Designing a nanobody against a halobacterial PIN domain protein

Our target is a putative nucleic acid-binding protein from Halobacteria that contains a PIN domain. Here is its sequence: MTDSTVDFHPLFVDTGPLYARFDSADRHHDRTVSVLSRIREGSLRYRPLYTSRYVLGELTRLLLYNIGHTAASTALSTIRNSDLFVVLSDEQRSFQAACETFARYDDQAISLVDHLSAALAETHDIDHVFSFDCDFDTLGYVRVPDAHS

The site is a patch of helices and neighbouring loops, where small, nonpolar side chains lie beside acidic ones. We approach it with this nanobody: QVQLQESGGGLVQAGGSLRLSCAASGRLSSFRSVGWYRQAPGKEREFVATIRYYGSTYYADSVKGRFTISRDNAKNTVYLQMNSLKPEDTAVYYCAASRIGKMVDFPDPKRGKYYWGQGTQVTVSS

In silico complex, binder last:
């Protein structure tokens, strides 16, 4: 706990907000840009921002399909070169844990990709997730932005 | 309501080993973390170890390298393997489960989001 850097939380950023950031027609675009601006300014206390190779793969596929190659390439370059983001490497243990949990956990329709994101977040002590997907509420994360979680 | 029941405590000589078990009446997989606290006579209840939903583990510095927490989801049970026991490990050991956060971030066990077992006594003689 320190002065101006005290109480920052790490944040995992899911595909939905990243897609919304790079598709100005997305219904969540303005909200996502606002949240990211507040994080950059420090008024919303999240640092560092994490994402994963799985998220980048999903993001670029969606942008390529819905907009085009230039949009997908720009998004990839922007995230990889950003001081704000840390792209997590795959961890074999997190992947194995996600697969095991997916196979065993039958009371919710939670995708393997969401389990992978959650397993990576757990491994890196990330309790907050930027996502529009309610599955992360079900998995016990604090979902950002919290409008009505 | 989930009920937690500890077993495996007892008297052991210093340097010895014990394995504690925590059996749950509900699904342990519904909790963000399950773990162990302990309370020595005249002291506050303190964190020992936790295992989280995807298997990450955390330990108090005083037990690192000597204690191992594990989970068997098929048996709905969490274990604490305690090796190289010392007299200062003497305490009542409590199983605890939480739906939020990691237990290492809540050193005050009176904060009201935990399910607790009744405790099992571990006594380590010199």

Both chains are numbered sequentially, without an antibody numbering scheme. At the outset, the binder's CDR2 loop covers the target's helical surface around A118 and E122 and reaches the acidic D125 and D127. CDR1 meets the target's loops at D106, G140 and Y141. Every structure and effect you will meet here comes from computational prediction, with nothing measured.

1. We begin with S56->V in CDR2, plus R99->K and M103->T in CDR3. S56 lies against target E122 and hydrogen bonds to it through both backbone and side chain, while the other two have no steady partner. This variant is expected to bind about as well as the starting design, which remains the current lead. V56 keeps the backbone bond and the packing, T103 grazes target D127, and binder Y58 loses its packing against target D125. The serine hydroxyl seems dispensable, although the accompanying mutations could mask a cost.

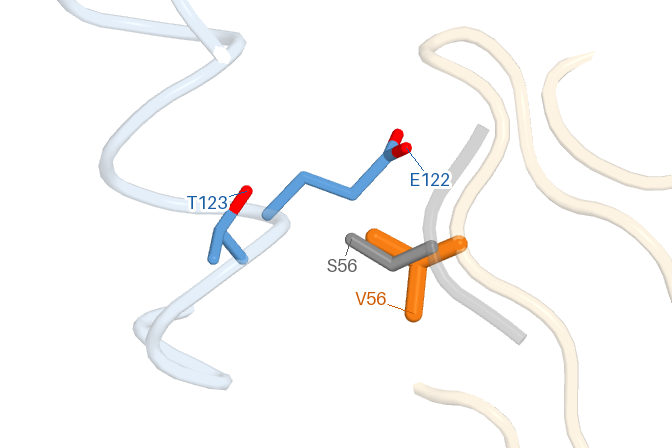
S56->V is shown beside target E122 and T123, with the old side chain gray, the new one orange and the target's residues blue. The close-ups each come from a single predicted structure, whose polar contacts are dashed; the description keeps to bonds found in a majority of the models.

2. Now take Y54->W in CDR2. The tyrosine nestles among target A97, A98, T101, H115, A118, A119 and E122, hydrogen bonding to H115 and, through its backbone, to E122. With tryptophan, we expect a weaker binder. The prediction cannot place it reliably, but the larger ring plausibly fits this alanine-rich surface poorly, and it lacks tyrosine's hydroxyl.

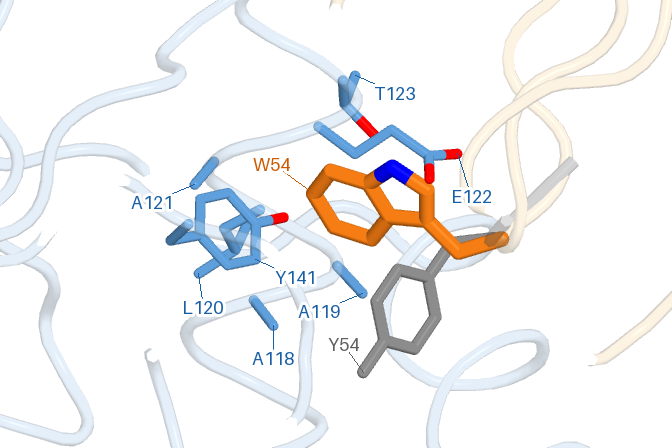
Y54->W is laid onto the earlier design's pose, near target A118, A119 and E122.

3. In CDR1, R32->N replaces an arginine that rests against target G140 and Y141 and hydrogen bonds to the latter. The variant is expected to be a weaker binder than the current lead. Its contacts are uncertain; perhaps asparagine gives up arginine's hold on that loop and supplies nothing in return.

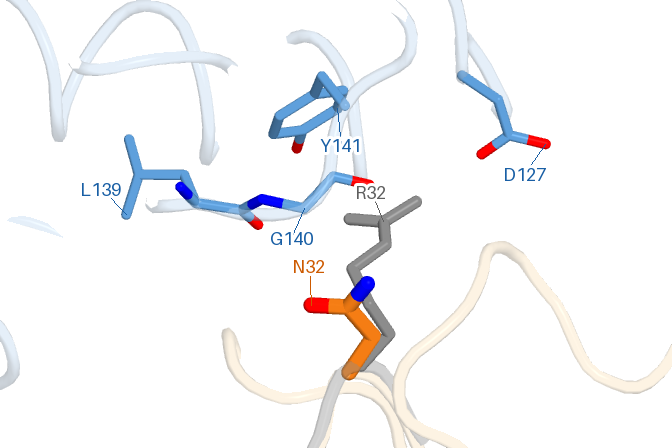
R32->N is superimposed on the earlier design's pose, with target D127, L139, G140 and Y141.

4. Back in CDR2, S56->Y puts an aromatic ring where serine hydrogen bonds to target E122. A weaker binder is the expected result. No dependable arrangement emerges, but since valine appeared acceptable here, bulk is a likelier problem than losing serine's side-chain bond.

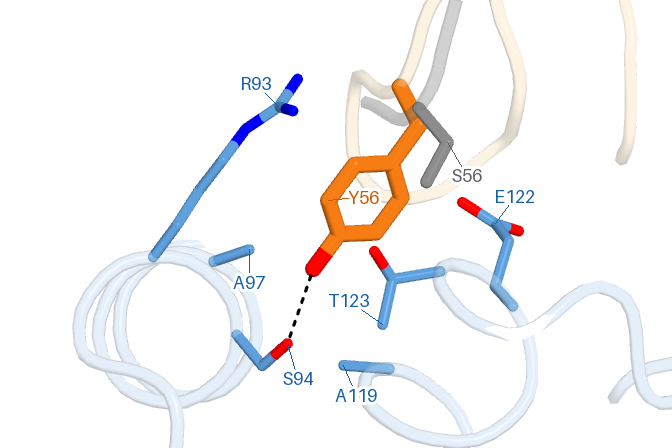
S56->Y appears with target residues including A119, E122 and T123.

5. Consider Y54->I, which offers a branched hydrocarbon to the target alanines and H115 that tyrosine contacts. This variant is expected to bind more weakly, and its placement is unresolved. Hydrophobicity alone seems insufficient, as isoleucine has neither the flat ring nor a group to hydrogen bond with the histidine.

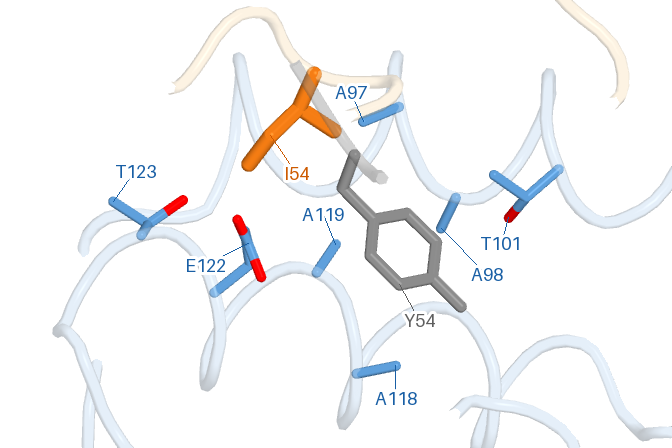
Y54->I is drawn with target A97, A98, T101, A118, A119 and E122.

6. Here R27->K in CDR1 joins Y53->S and G55->V in CDR2. R27 forms a salt bridge with target D106, Y53 leans on target T101, and the backbones of Y53 and G55 both bond to target E122. Together, the mutations are expected to give a weaker binder. We have no trustworthy geometry and cannot single one out. Serine may sacrifice packing, or valine may strain a turn suited to glycine.

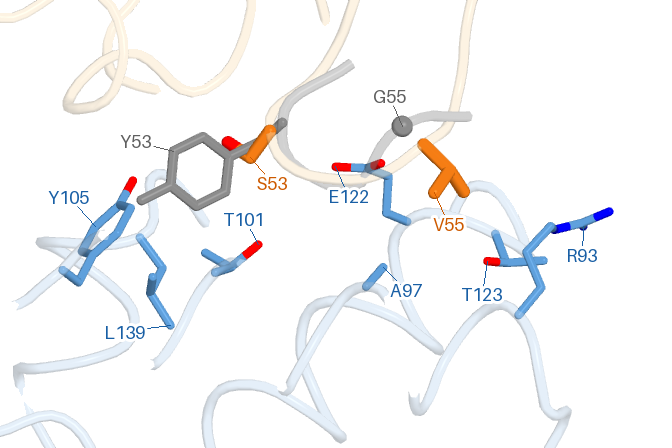
Y53->S and G55->V are shown with target residues including T101, Y105 and E122.

7. With S56->R, the serine that bonds to target E122 becomes long and positively charged. We expect weaker binding than with the current lead. The new contacts cannot be assigned, but the result fits a size limit at this position that even an attractive charge does not overcome.

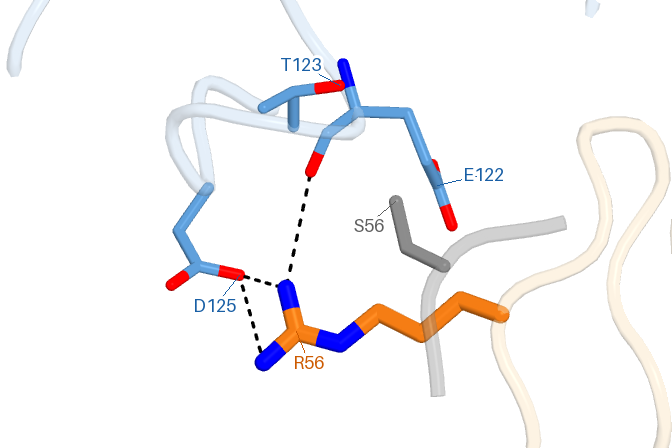
S56->R is pictured alongside target E122, T123 and D125.

8. What about R32->Y, an aromatic replacement for the CDR1 arginine lying against target G140 and Y141? It is expected to be a weaker binder, with no well-defined docking. Since both a small amide and a large ring fall short, size alone probably does not explain what arginine contributes.

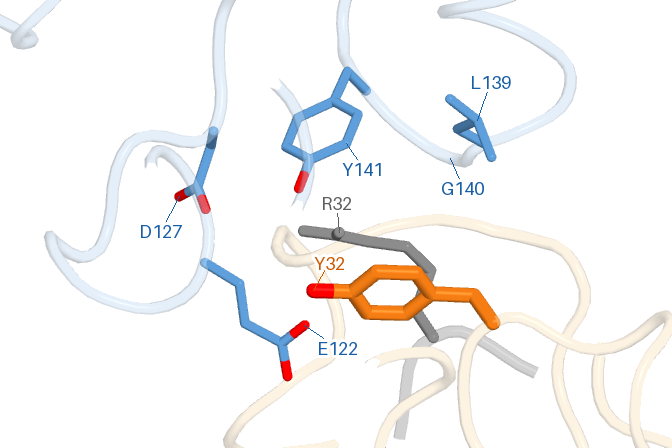
R32->Y is seen with target E122, D127, L139, G140 and Y141.

9. This variant combines Y54->L, G55->N and Y58->N in CDR2. Y54 covers the target's alanine patch, G55 makes a backbone bond to target E122, and Y58 touches and hydrogen bonds to target D125. The combination is expected to be a weaker binder. Its position on the target is unclear. Losing Y54 could suffice, given the single mutations there, though the others may contribute.

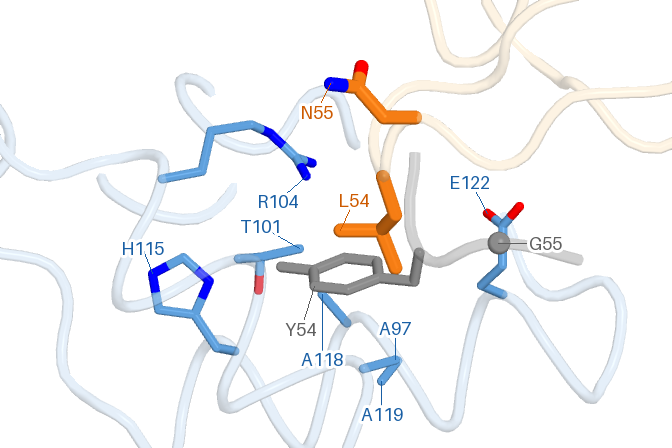
Y54->L and G55->N appear with target residues including H115, A118, A119 and E122.

10. Now Y53->V, Y54->A and Y58->H change the CDR2 tyrosines that meet the target's T101, alanine patch and D125, respectively. Binding is expected to be weaker, so the starting design stays the current lead. Without a reliable structure we can only infer a cause, but alanine would leave much of Y54's space empty.

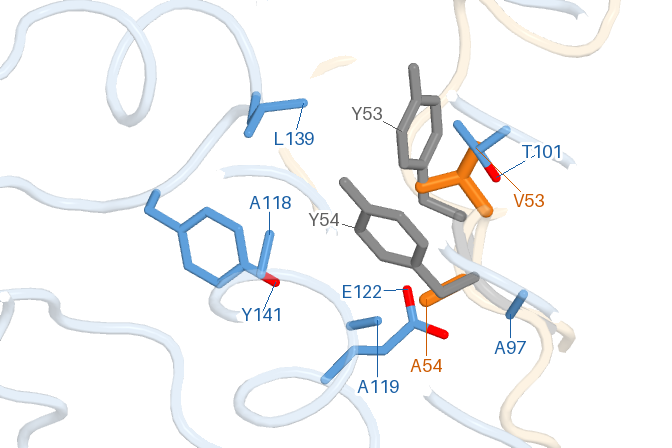
Y54->A and Y53->V are overlaid on the earlier design's pose, near target T101, A118, A119 and E122.

11. Next come R32->P in CDR1 and R52->K and Y53->L in CDR2. R32 contacts target G140 and Y141, R52 touches target E122 and forms salt bridges with D125 and D127, and Y53 rests on target T101. This variant is expected to be a stronger binder, and all three mutations carry forward into the current lead. P32 sits against target L139 and G140. K52 keeps target E122 and the bridge to D127, while L53 retains tyrosine's contacts and adds target Y105. In CDR3, binder G101 gains a backbone-to-backbone hydrogen bond with target G140, and K102 meets target D127. Framework R71 comes close to the like-charged target R104. Broader packing may outweigh that repulsion, but no single mutation can take the credit.

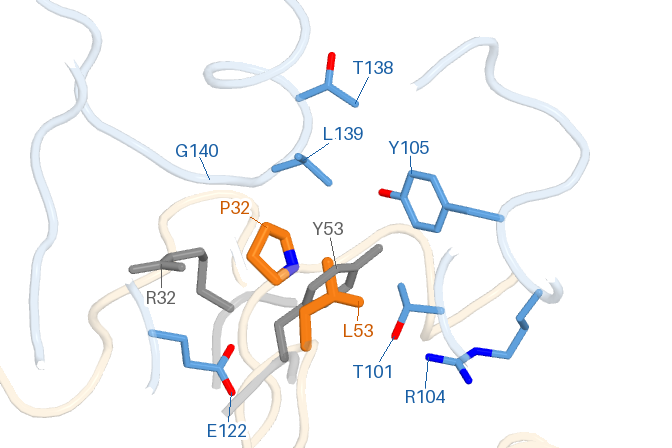
Y53->L and R32->P are drawn with target residues including T101, Y105, L139 and G140.

12. In CDR3, G101->V adds a side chain to the glycine whose backbone bonds to target G140. We expect a far stronger binder, and it becomes the current lead. V101 preserves that bond and settles against target D127, G140 and Y141. Binder K52 switches its salt bridge from target D127 to D125, and binder K102 loses its bridge to D127. Valine probably fills vacant space, and it may also steady the loop.

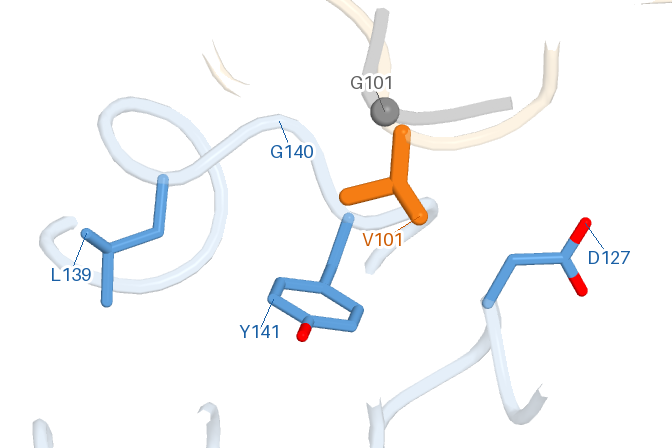
G101->V is shown among target D127, L139, G140 and Y141.

13. L53->N gives CDR2 a polar residue of similar size, where leucine lies against target T101 and bonds through its backbone to target E122. The variant is expected to be a far weaker binder than the current lead. Its binding geometry is uncertain, but an amide would plausibly pay a penalty for shedding water where leucine packs comfortably.

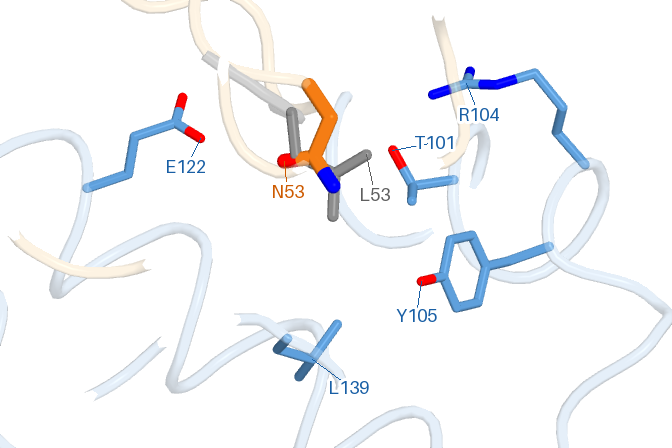
L53->N is laid over the earlier design's pose, with target T101, R104, Y105, E122 and L139.

14. K102->D reverses the charge of a CDR3 residue that only brushes target D127. A far weaker binder is expected, so lysine stays. We cannot say where the aspartate settles, but repulsion from this acidic edge of the site is a reasonable explanation.

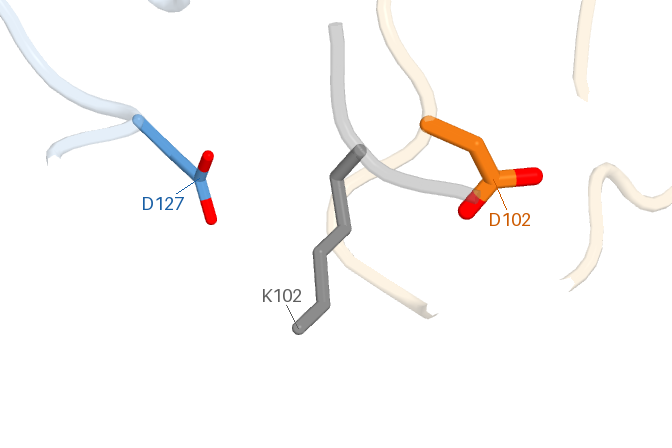
K102->D is pictured beside target D127.

15. I100->R places a positive charge in CDR3, where isoleucine makes only glancing contact with target G140. This variant is expected to be a stronger binder and becomes the current lead. Arginine likewise only skims that glycine, so direct contacts do not explain the gain. Longer-range attraction to the acidic target is one possibility.

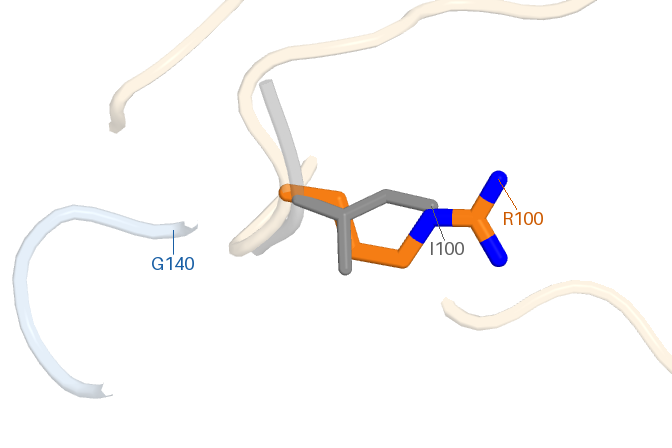
I100->R appears next to target G140.

The best design overall therefore carries R32->P, R52->K, Y53->L, I100->R and G101->V. Its interface is confidently predicted, and it is expected to be a far stronger binder than the starting nanobody. Its sequence is: QVQLQESGGGLVQAGGSLRLSCAASGRLSSFPSVGWYRQAPGKEREFVATIKLYGSTYYADSVKGRFTISRDNAKNTVYLQMNSLKPEDTAVYYCAASRRVKMVDFPDPKRGKYYWGQGTQVTVSS

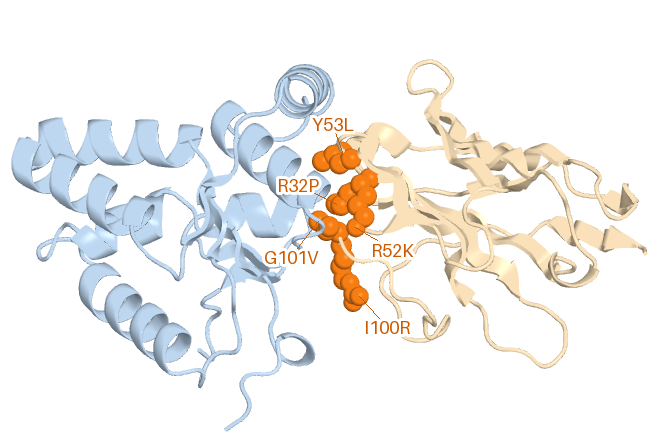
The whole final complex has the target in pale blue and the binder in pale orange, with side chains that differ from the start as orange spheres.

So what does this target want? The predictions favor a CDR2 whose backbone, from positions 53 to 56, hydrogen bonds to target E122. They favor tyrosine at binder position 54, covering the target's alanine patch and bonding to H115, with leucine at 53 against target T101 and something small at 56. In CDR3, they favor valine at 101 against target G140 and Y141, flanked by positive charges at binder positions 100 and 102. Binder P32 and K52 fit this arrangement, although neither is tested alone. Around the edges, binder R27, S29, S30 and Y58 meet target D106, R104, Y105 and D125, respectively.

The same predictions argue against replacing the binder's Y54, putting bulky residues at 56, or swapping R32 for asparagine or tyrosine. Most sharply, they disfavor polar asparagine at binder position 53 and acidic aspartate at 102, beside the target's D127.